A methionine lies on a helix of KdsC, the 3-deoxy-D-manno-octulosonate 8-phosphate phosphatase of Paenibacillus, its oily side chain sharing a surface with several lysines. This surface was the target of a 63-residue helical minibinder.

The target sequence, which may cover only one domain of the enzyme: MFIEKASKIKLVLMDVDGTLTDGMIIMDSNGNESKHFNVKDGMGITIAHKAGMATGIISARNSDIVIRRAAELNISYVKQGINCKKNVLFEIIHEAGFKLEEVAYIGDDINDISVSREVGLSFAVLDASEELKGVVDYVLTKNGGKGAVREAIEFILKNKL

The starting binder: SSEELLARFDAVDAAEDDIDEAFELLHEIEDRYEAGSISGEQLNRALDKIVAFLPRYHAKQRQ

Here is the predicted structure of the unmutated complex.
Amino acid sequence: MFIEKASKIKLVLMDVDGTLTDGMIIMDSNGNESKHFNVKDGMGITIAHKAGMATGIISARNSDIVIRRAAELNISYVKQGINCKKNVLFEIIHEAGFKLEEVAYIGDDINDISVSREVGLSFAVLDASEELKGVVDYVLTKNGGKGAVREAIEFILKNKL
Amino acid sequence: SSEELLARFDAVDAAEDDIDEAFELLHEIEDRYEAGSISGEQLNRALDKIVAFLPRYHAKQRQ
């Protein structure tokens, strides 16, 4: 039951590329990179923190842009440049003292499947891979970078009894 | 107007029975903040209210 699962959530973990962003790689001729984040997602993370939930990022890529954004939003756990998201999940919950049933995960692609199978509540953005959508508890109605993370956070908050 | 929006939000907050409308109005408040017609202080008050609204709403629904 998704409502019961949502009520237990204390930590929201999320992917970056394709989840907090639309998945676009934006570079100029000097090798400078840009990322487009959605302000609604940022506000959702702020509301989650005010409501007593923690947040975190697990990303296969390594980007100073993500470090800067996470600092702006006071995201507690930032794990970048990782090969296995599942192993990092276990490191975070052991270190922080969470149970798997207290963790939500939001992702967009095949490398999110292993972590999504482990957490208490899993989400896929609307434009996620079909493989991930077949695994997660809830497929969101918004695309990555278009408010999907905000939608997931609101779902959790509305059902946190 | 922004004044009407904030007053509507306060009324929904006080009624404690429509969580969906509360979040819909918050989204409009955020949009007007981004447009410059609602201040950061007004936005922060709305954020604090929505967070305080949640436990009151859930307690009322359990009756």
């Amino acid at each position: 039951m998704f409502i019961e699962k949502a009520s237990k959530i204390k930590l929201v973990l999320m992917d970056v590329d394709g989840t907090l962003t639309d998945g676009m790689i934006i570079m100029d001729s000097n090798g400078n990179e840009s990322k487009h984040f959605n302000v609604k997602d940022g506000m959702g993370i702020t509301i989650a923190h005010k409501a007593g939930m923690a947040t975190g990022i697990i990303s296969a890529r390594n980007s100073d842009i993500v470090i800067r954004r996470a600092a702006e939003l006071n995201i507690s756990y930032v794990k970048q440049g990782i090969n296995c998201k599942k192993n990092v999940l276990f490191e975070i919950i052991h270190e922080a003292g969470f149970k798997l049933e207290e963790v939500a995960y939001i992702g967009d692609d095949i490398n999110d499947i292993s972590v999504s199978r482990e957490v208490g509540l899993s989400f896929a953005v609307l434009d996620a891979s079909e493989e991930l959508k077949g695994v997660v508890d809830y497929v969101l109605t918004k695309n990555g970078g278009k408010g999907a993370v905000r939608e997931a956070i609101e779902f959790i908050l509305k059902n946190k009894l | 107007s922004s004044e009407e929006l904030l007053a509507r939000f306060d009324a929904v907050d006080a009624a404690e029975d429509d969580i969906d409308e509360a979040f819909e109005l918050l989204h409009e408040i955020e949009d007007r903040y981004e447009a410059g017609s609602i201040s950061g202080e007004q936005l922060n008050r709305a954020l604090d209210k929505i967070v305080a609204f949640l436990p009151r709403y859930h307690a009322k629904q359990r009756q």

All structures here were computed, and the effect of each mutation was inferred from a prediction of the interface rather than measured.

The binder's second helix ran past target residues V39, K40, M43, R150, E154 and K158. Its third helix met target M43, I47, K50, A51 and L157, and reached the loop at K160. Each step altered the best design so far, called the parent.

## Step 1: D20→E

Binder D20 formed a salt bridge with target K158. The predicted effect of D20→E was neutral for binding, and the parent was kept. The glutamate preserved the bridge and also rested against the lysine, while binder L43 picked up contact with target M43. Because lysine is long and flexible, it could probably pair with an acid of either length.

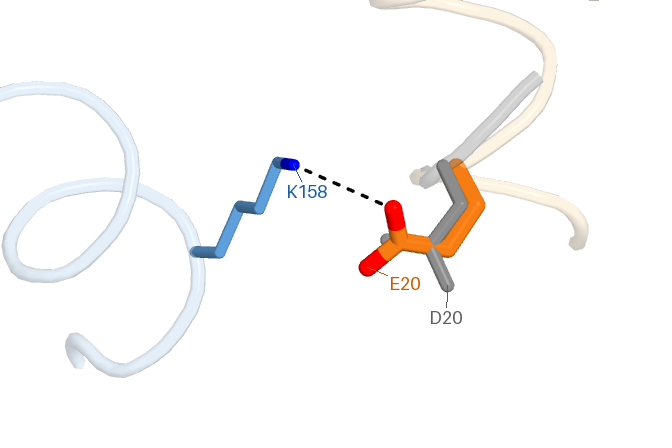
D20→E beside target K158, with the old side chain in gray, the new one in orange and target residues in blue. Only one of the repeated predictions is pictured each time, with dashes for its possible hydrogen bonds; the text counts only contacts that most of the models share.

## Step 2: F23→Y

The ring of binder F23 lay against target E154 and K158. In the model, F23→Y appeared to leave the binder much worse at binding the target, and it was discarded. The variant could not be placed reliably, so there were no new contacts to inspect. Tyrosine adds only a hydroxyl, but that group needs both room and a hydrogen-bonding partner, and this site may have lacked one or the other.

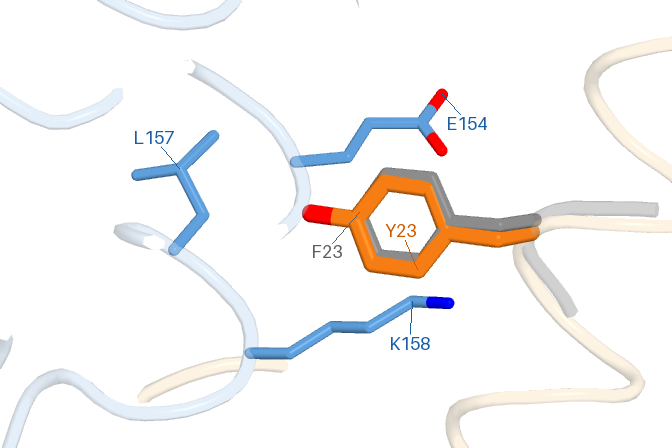
F23→Y near target E154, L157 and K158.

## Step 3: F23→W

The same phenylalanine, lying on target E154 and K158, was next replaced by tryptophan. With F23→W, predicted binding went down, and the parent stayed. The larger ring reached target I47 and L157 as well, and binder L43 and N44 gained contacts. However, binder H27 lost its hydrogen bonds to target K40 and R150, and binder H58 no longer leaned on K158. The extra bulk may have shifted the helices, so that a broader footprint gave a poorer fit.

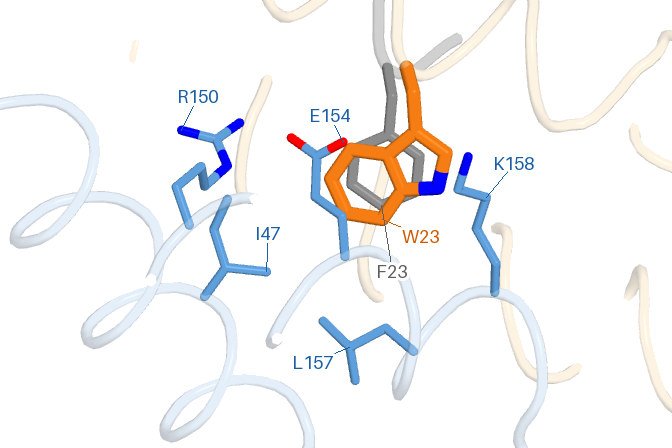
F23→W among target I47, R150, E154, L157 and K158.

## Step 4: L47→F

Binder L47, on the third helix, touched target M43, I47 and K50. The computed effect of L47→F was favorable for binding, and this variant became the parent.

The phenylalanine kept those neighbors and added target T46. Binder Y33 now met target M43, and binder N44 hydrogen-bonded to K50. A broad, flat ring probably covered this largely nonpolar patch better than leucine had. The gain came even though binder H27 lost its hydrogen bonds to target K40 and R150, and binder E30 its salt bridge to K40.

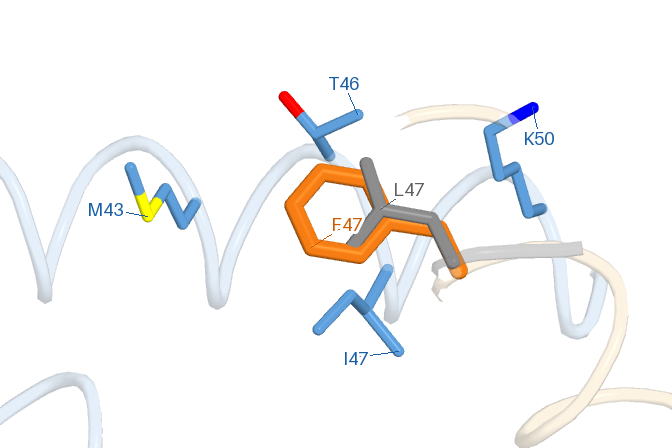
L47→F against target M43, T46, I47 and K50.

## Step 5: F23→M + L26→M + F47→P

In this parent, binder F23 touched target E154, L157 and K158, binder L26 grazed I47 and R150, and binder F47 covered the patch from M43 to K50. The three mutations together appeared, in the model, to make a far poorer binder and were dropped.

M23 retained only target E154, while M26 settled against M43 and I47. P47 kept the phenylalanine's neighbors, but binder Y33, N44 and V51 each lost contact with a target residue. Proline lacks the backbone NH that a helix needs, so distortion was a plausible cause, although the loss of the ring at 23 could also have contributed.

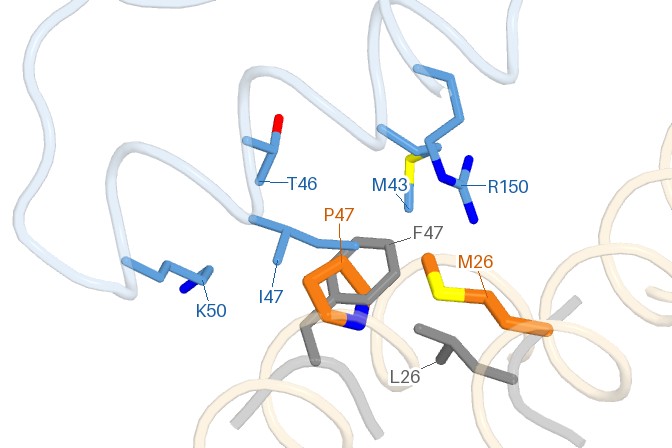
F47→P + L26→M near target M43, T46, I47, K50 and R150.

## Step 6: L54→F

Binder L54 made a leucine-to-leucine contact with target L157. With L54→F, expected binding fell, so the leucine stayed. The ring reached target L161 as well as L157, and binder I19 and Y57 gained contacts nearby. Binder H58, however, lost its hold on target N159 and K160, including a hydrogen bond to the K160 backbone. The bigger side chain seemed to have displaced the end of the helix from the target's loop.

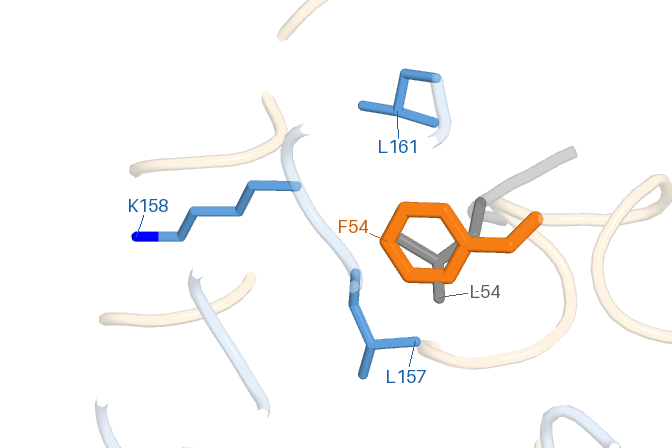
L54→F beside target L157, K158 and L161.

## Step 7: H27→Y + L54→R

Binder H27 hydrogen-bonded to target E154, and binder L54 rested on L157. The pair's predicted effect was unfavorable for binding, and neither mutation was retained.

Y27 gave up target E154 for contacts with K40 and R150, and binder E30 regained its bridge to K40. R54 still touched L157 and also bonded to the K160 backbone. Either the lost bond to E154 or a positive charge placed near the target's lysines could have outweighed these gains.

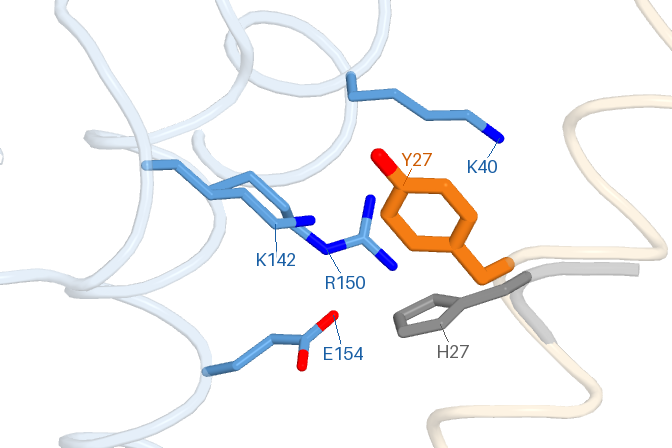
H27→Y near target K40, K142, R150 and E154.

## Step 8: S1→G + E3→Q + E34→L

Binder S1 and E3 had no lasting contact with the target, whereas binder E34 touched target V39. In the model, these mutations appeared to leave the binder better at binding, and all three passed into the new parent.

G1 and Q3 remained away from the interface, while L34 lay against both target V39 and M43. Leucine is a more natural neighbor than glutamate for such nonpolar residues. That offered a likely explanation, but the mutation was never tested alone.

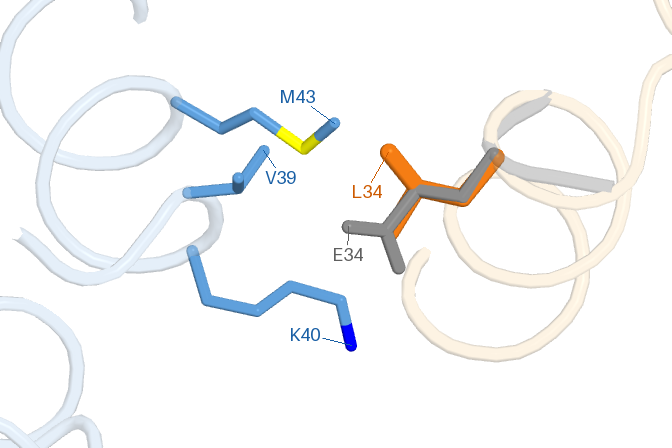
E34→L beside target V39, K40 and M43.

## Step 9: L26→I + F47→Y + H58→K

Binder L26 only brushed target I47 and R150, and binder F47 covered M43, T46, I47 and K50. Binder H58 nestled along target K158 to L161, hydrogen-bonding to the backbones of L157 and K160. With all three replaced, predicted binding declined, and the parent was kept.

I26 stayed peripheral. Y47 lost target M43, and binder N44 lost its bond to K50. K58 held on to only K160 and L161. Both the nonpolar patch and the loop were thus less well covered, and either loss could have mattered.

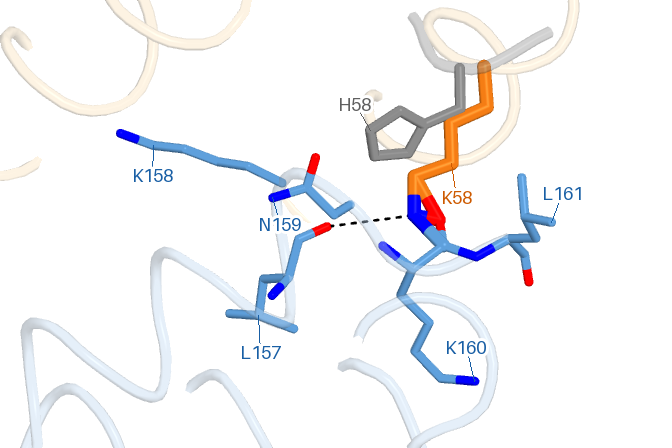
H58→K along target L157, K158, N159, K160 and L161.

## Step 10: E30→A

Binder E30 formed salt bridges with target K40 and R150 and also touched M43. The modelled effect of E30→A was unfavorable for binding, so the glutamate remained. Alanine kept only the contact with M43, and binder H58 slipped away from target N159. Alanine suits helices well, so the cost probably lay in leaving the target's positive charges without this acidic partner.

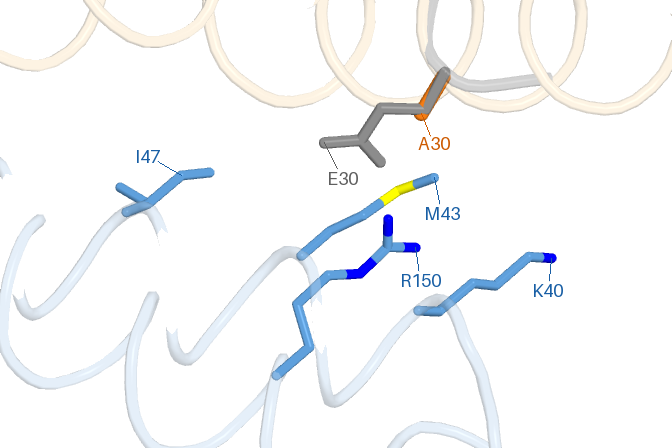
E30→A near target K40, M43, I47 and R150.

## Step 11: N44→S

Binder N44 hydrogen-bonded to target K50. In the model, N44→S appeared to leave binding no better or worse, and it was not carried forward. Serine made a hydrogen bond to the same lysine, while binder E30 lost some close contact with target K40. Either small polar side chain seemed able to serve here.

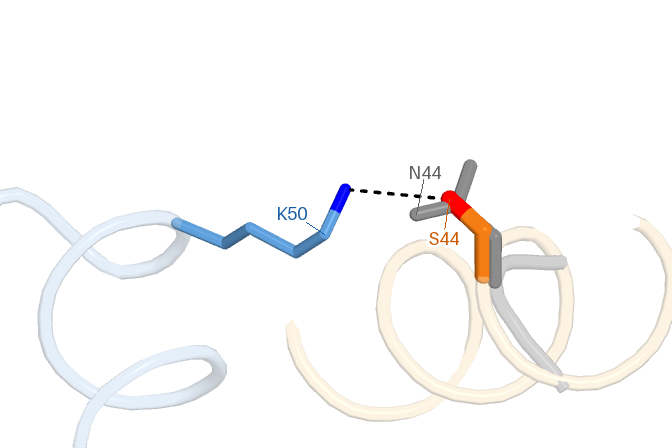
N44→S beside target K50.

## Step 12: E30→R + Y33→V

Binder E30 paired with target K40 and R150, and binder Y33 leaned on M43. When both were mutated, predicted binding dropped sharply, and the parent was unchanged. The model found no dependable placement for this variant. Arginine would have faced two like charges, and repulsion fitted the earlier cost of simply removing the acid. The short valine may also have fallen out of reach of M43.

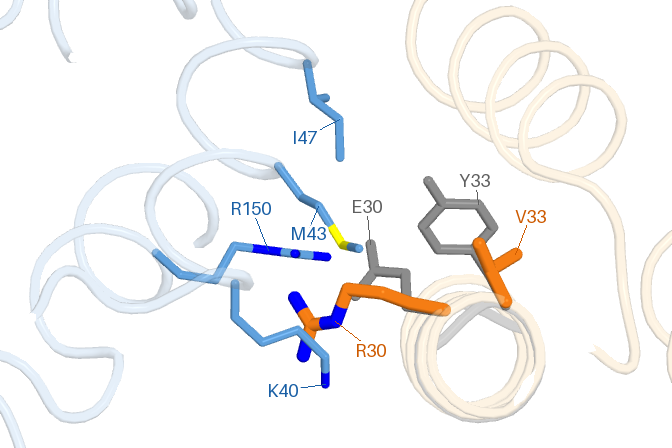
E30→R + Y33→V, laid onto the parent's pose, near target K40, M43, I47 and R150.

## Step 13: D13→L + E41→A

Neither binder D13, on the first helix, nor binder E41, on the third, made steady contact with the target. The predicted effect of the pair was favorable for binding, and the variant became the parent. L13 and A41 did not engage the target either, so contacts did not explain the gain. Both residues favor helices and might have steadied the binder's own fold.

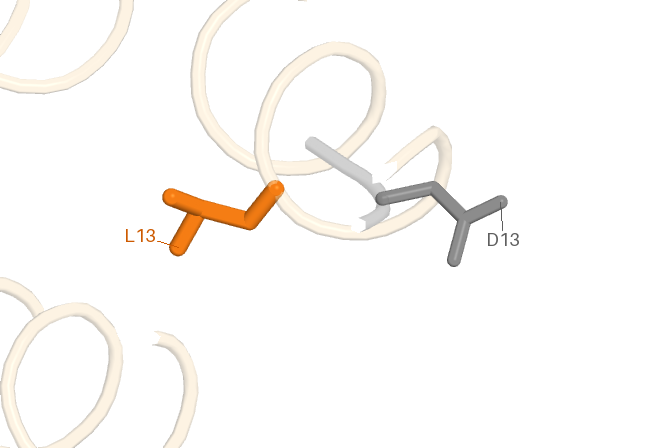
D13→L, with no target residue close enough to be drawn.

## Step 14: I19→V + D20→R + H27→L

Binder I19 touched target K158, and binder D20 formed a salt bridge with it. Binder H27 hydrogen-bonded to target K40 and E154 and lay against R150. In the model, this combination appeared to weaken binding greatly, and it was set aside.

V19 still touched K158, but R20 had no steady partner and L27 merely skimmed the histidine's neighbors. Binder E30 also lost its bridge to K40. The likely problem was the removal of polar partners from a highly charged surface, though the blame could not be divided.

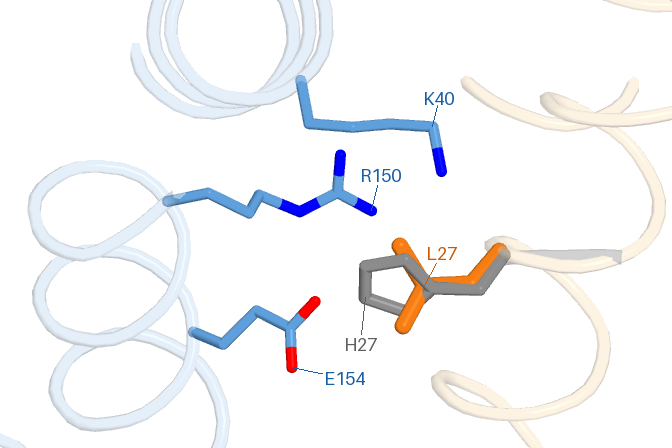
H27→L near target K40, R150 and E154.

## Step 15: F23→E + Y33→L

Binder F23 lay across target E154, L157 and K158, and binder Y33 touched M43. With these two mutations, expected binding went far down, and the parent was retained. No trustworthy pose emerged. A glutamate at 23 would have replaced a nonpolar ring with a negative charge beside target E154, a plausible penalty, although Y33→L may have shared in the loss.

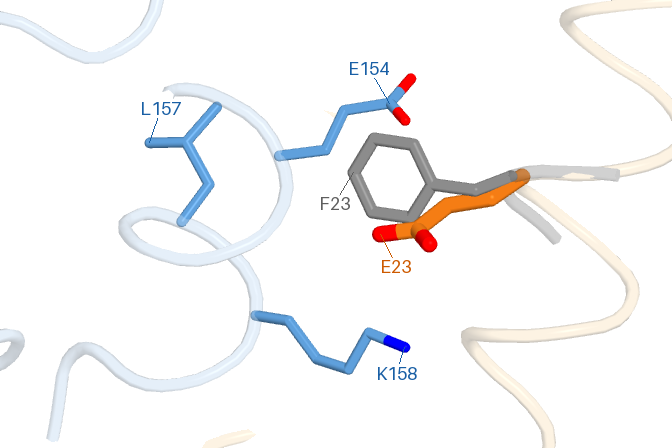
F23→E near target E154, L157 and K158.

## Step 16: F23→Y + F47→M

Binder F23 touched target E154, L157 and K158, while binder F47 touched M43, T46, I47 and K50. The pair's computed effect was strongly unfavorable for binding, and it was not adopted. Y23 lost target L157, and M47 lost T46. Since F23→Y alone had been very costly in an earlier parent, it may have accounted for much of this result.

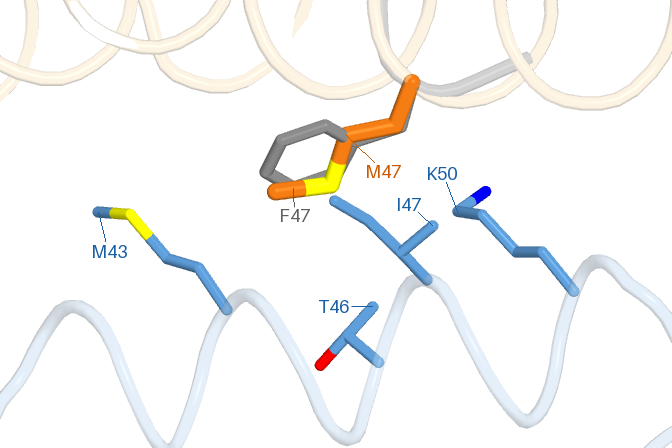
F47→M against target M43, T46, I47 and K50.

## The design and its target

The best design was the parent produced in step 13, carrying S1→G + E3→Q + D13→L + E34→L + E41→A + L47→F. It was predicted to bind far better than the starting binder, with a confidently modelled interface.

Its sequence: GSQELLARFDAVLAAEDDIDEAFELLHEIEDRYLAGSISGAQLNRAFDKIVAFLPRYHAKQRQ

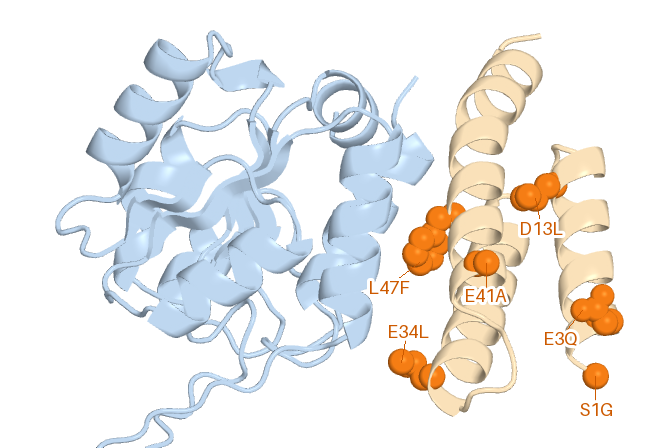
The final complex, with the target in pale blue, the binder in pale orange and the side chains that differ from the start as orange spheres.

The predictions favored nonpolar cover around target M43. Phenylalanine at binder position 47 outdid leucine there, and Y33 and L34 flanked the methionine, though their separate contributions were untested. Near target L157, the predictions favored phenylalanine at binder 23 and leucine at 54. Extra bulk at either position was costly even when it added contacts, and every variant that replaced F23 fared worse.

Around these nonpolar contacts, the modelled interface relied on polar partners. The clearest need was an acid at binder 30, facing target K40 and R150. Either acid served at binder 20, opposite K158, and either asparagine or serine at 44, near K50. Binder D31 and D48 paired with target K40 and K50 but were never varied. The histidines at binder 27 and 58 supplied hydrogen bonds, and the combinations that replaced them all did worse. On the same evidence from combined mutations, the predictions favored keeping proline out of the third helix and avoiding new positive charges opposite the target's lysines and arginine.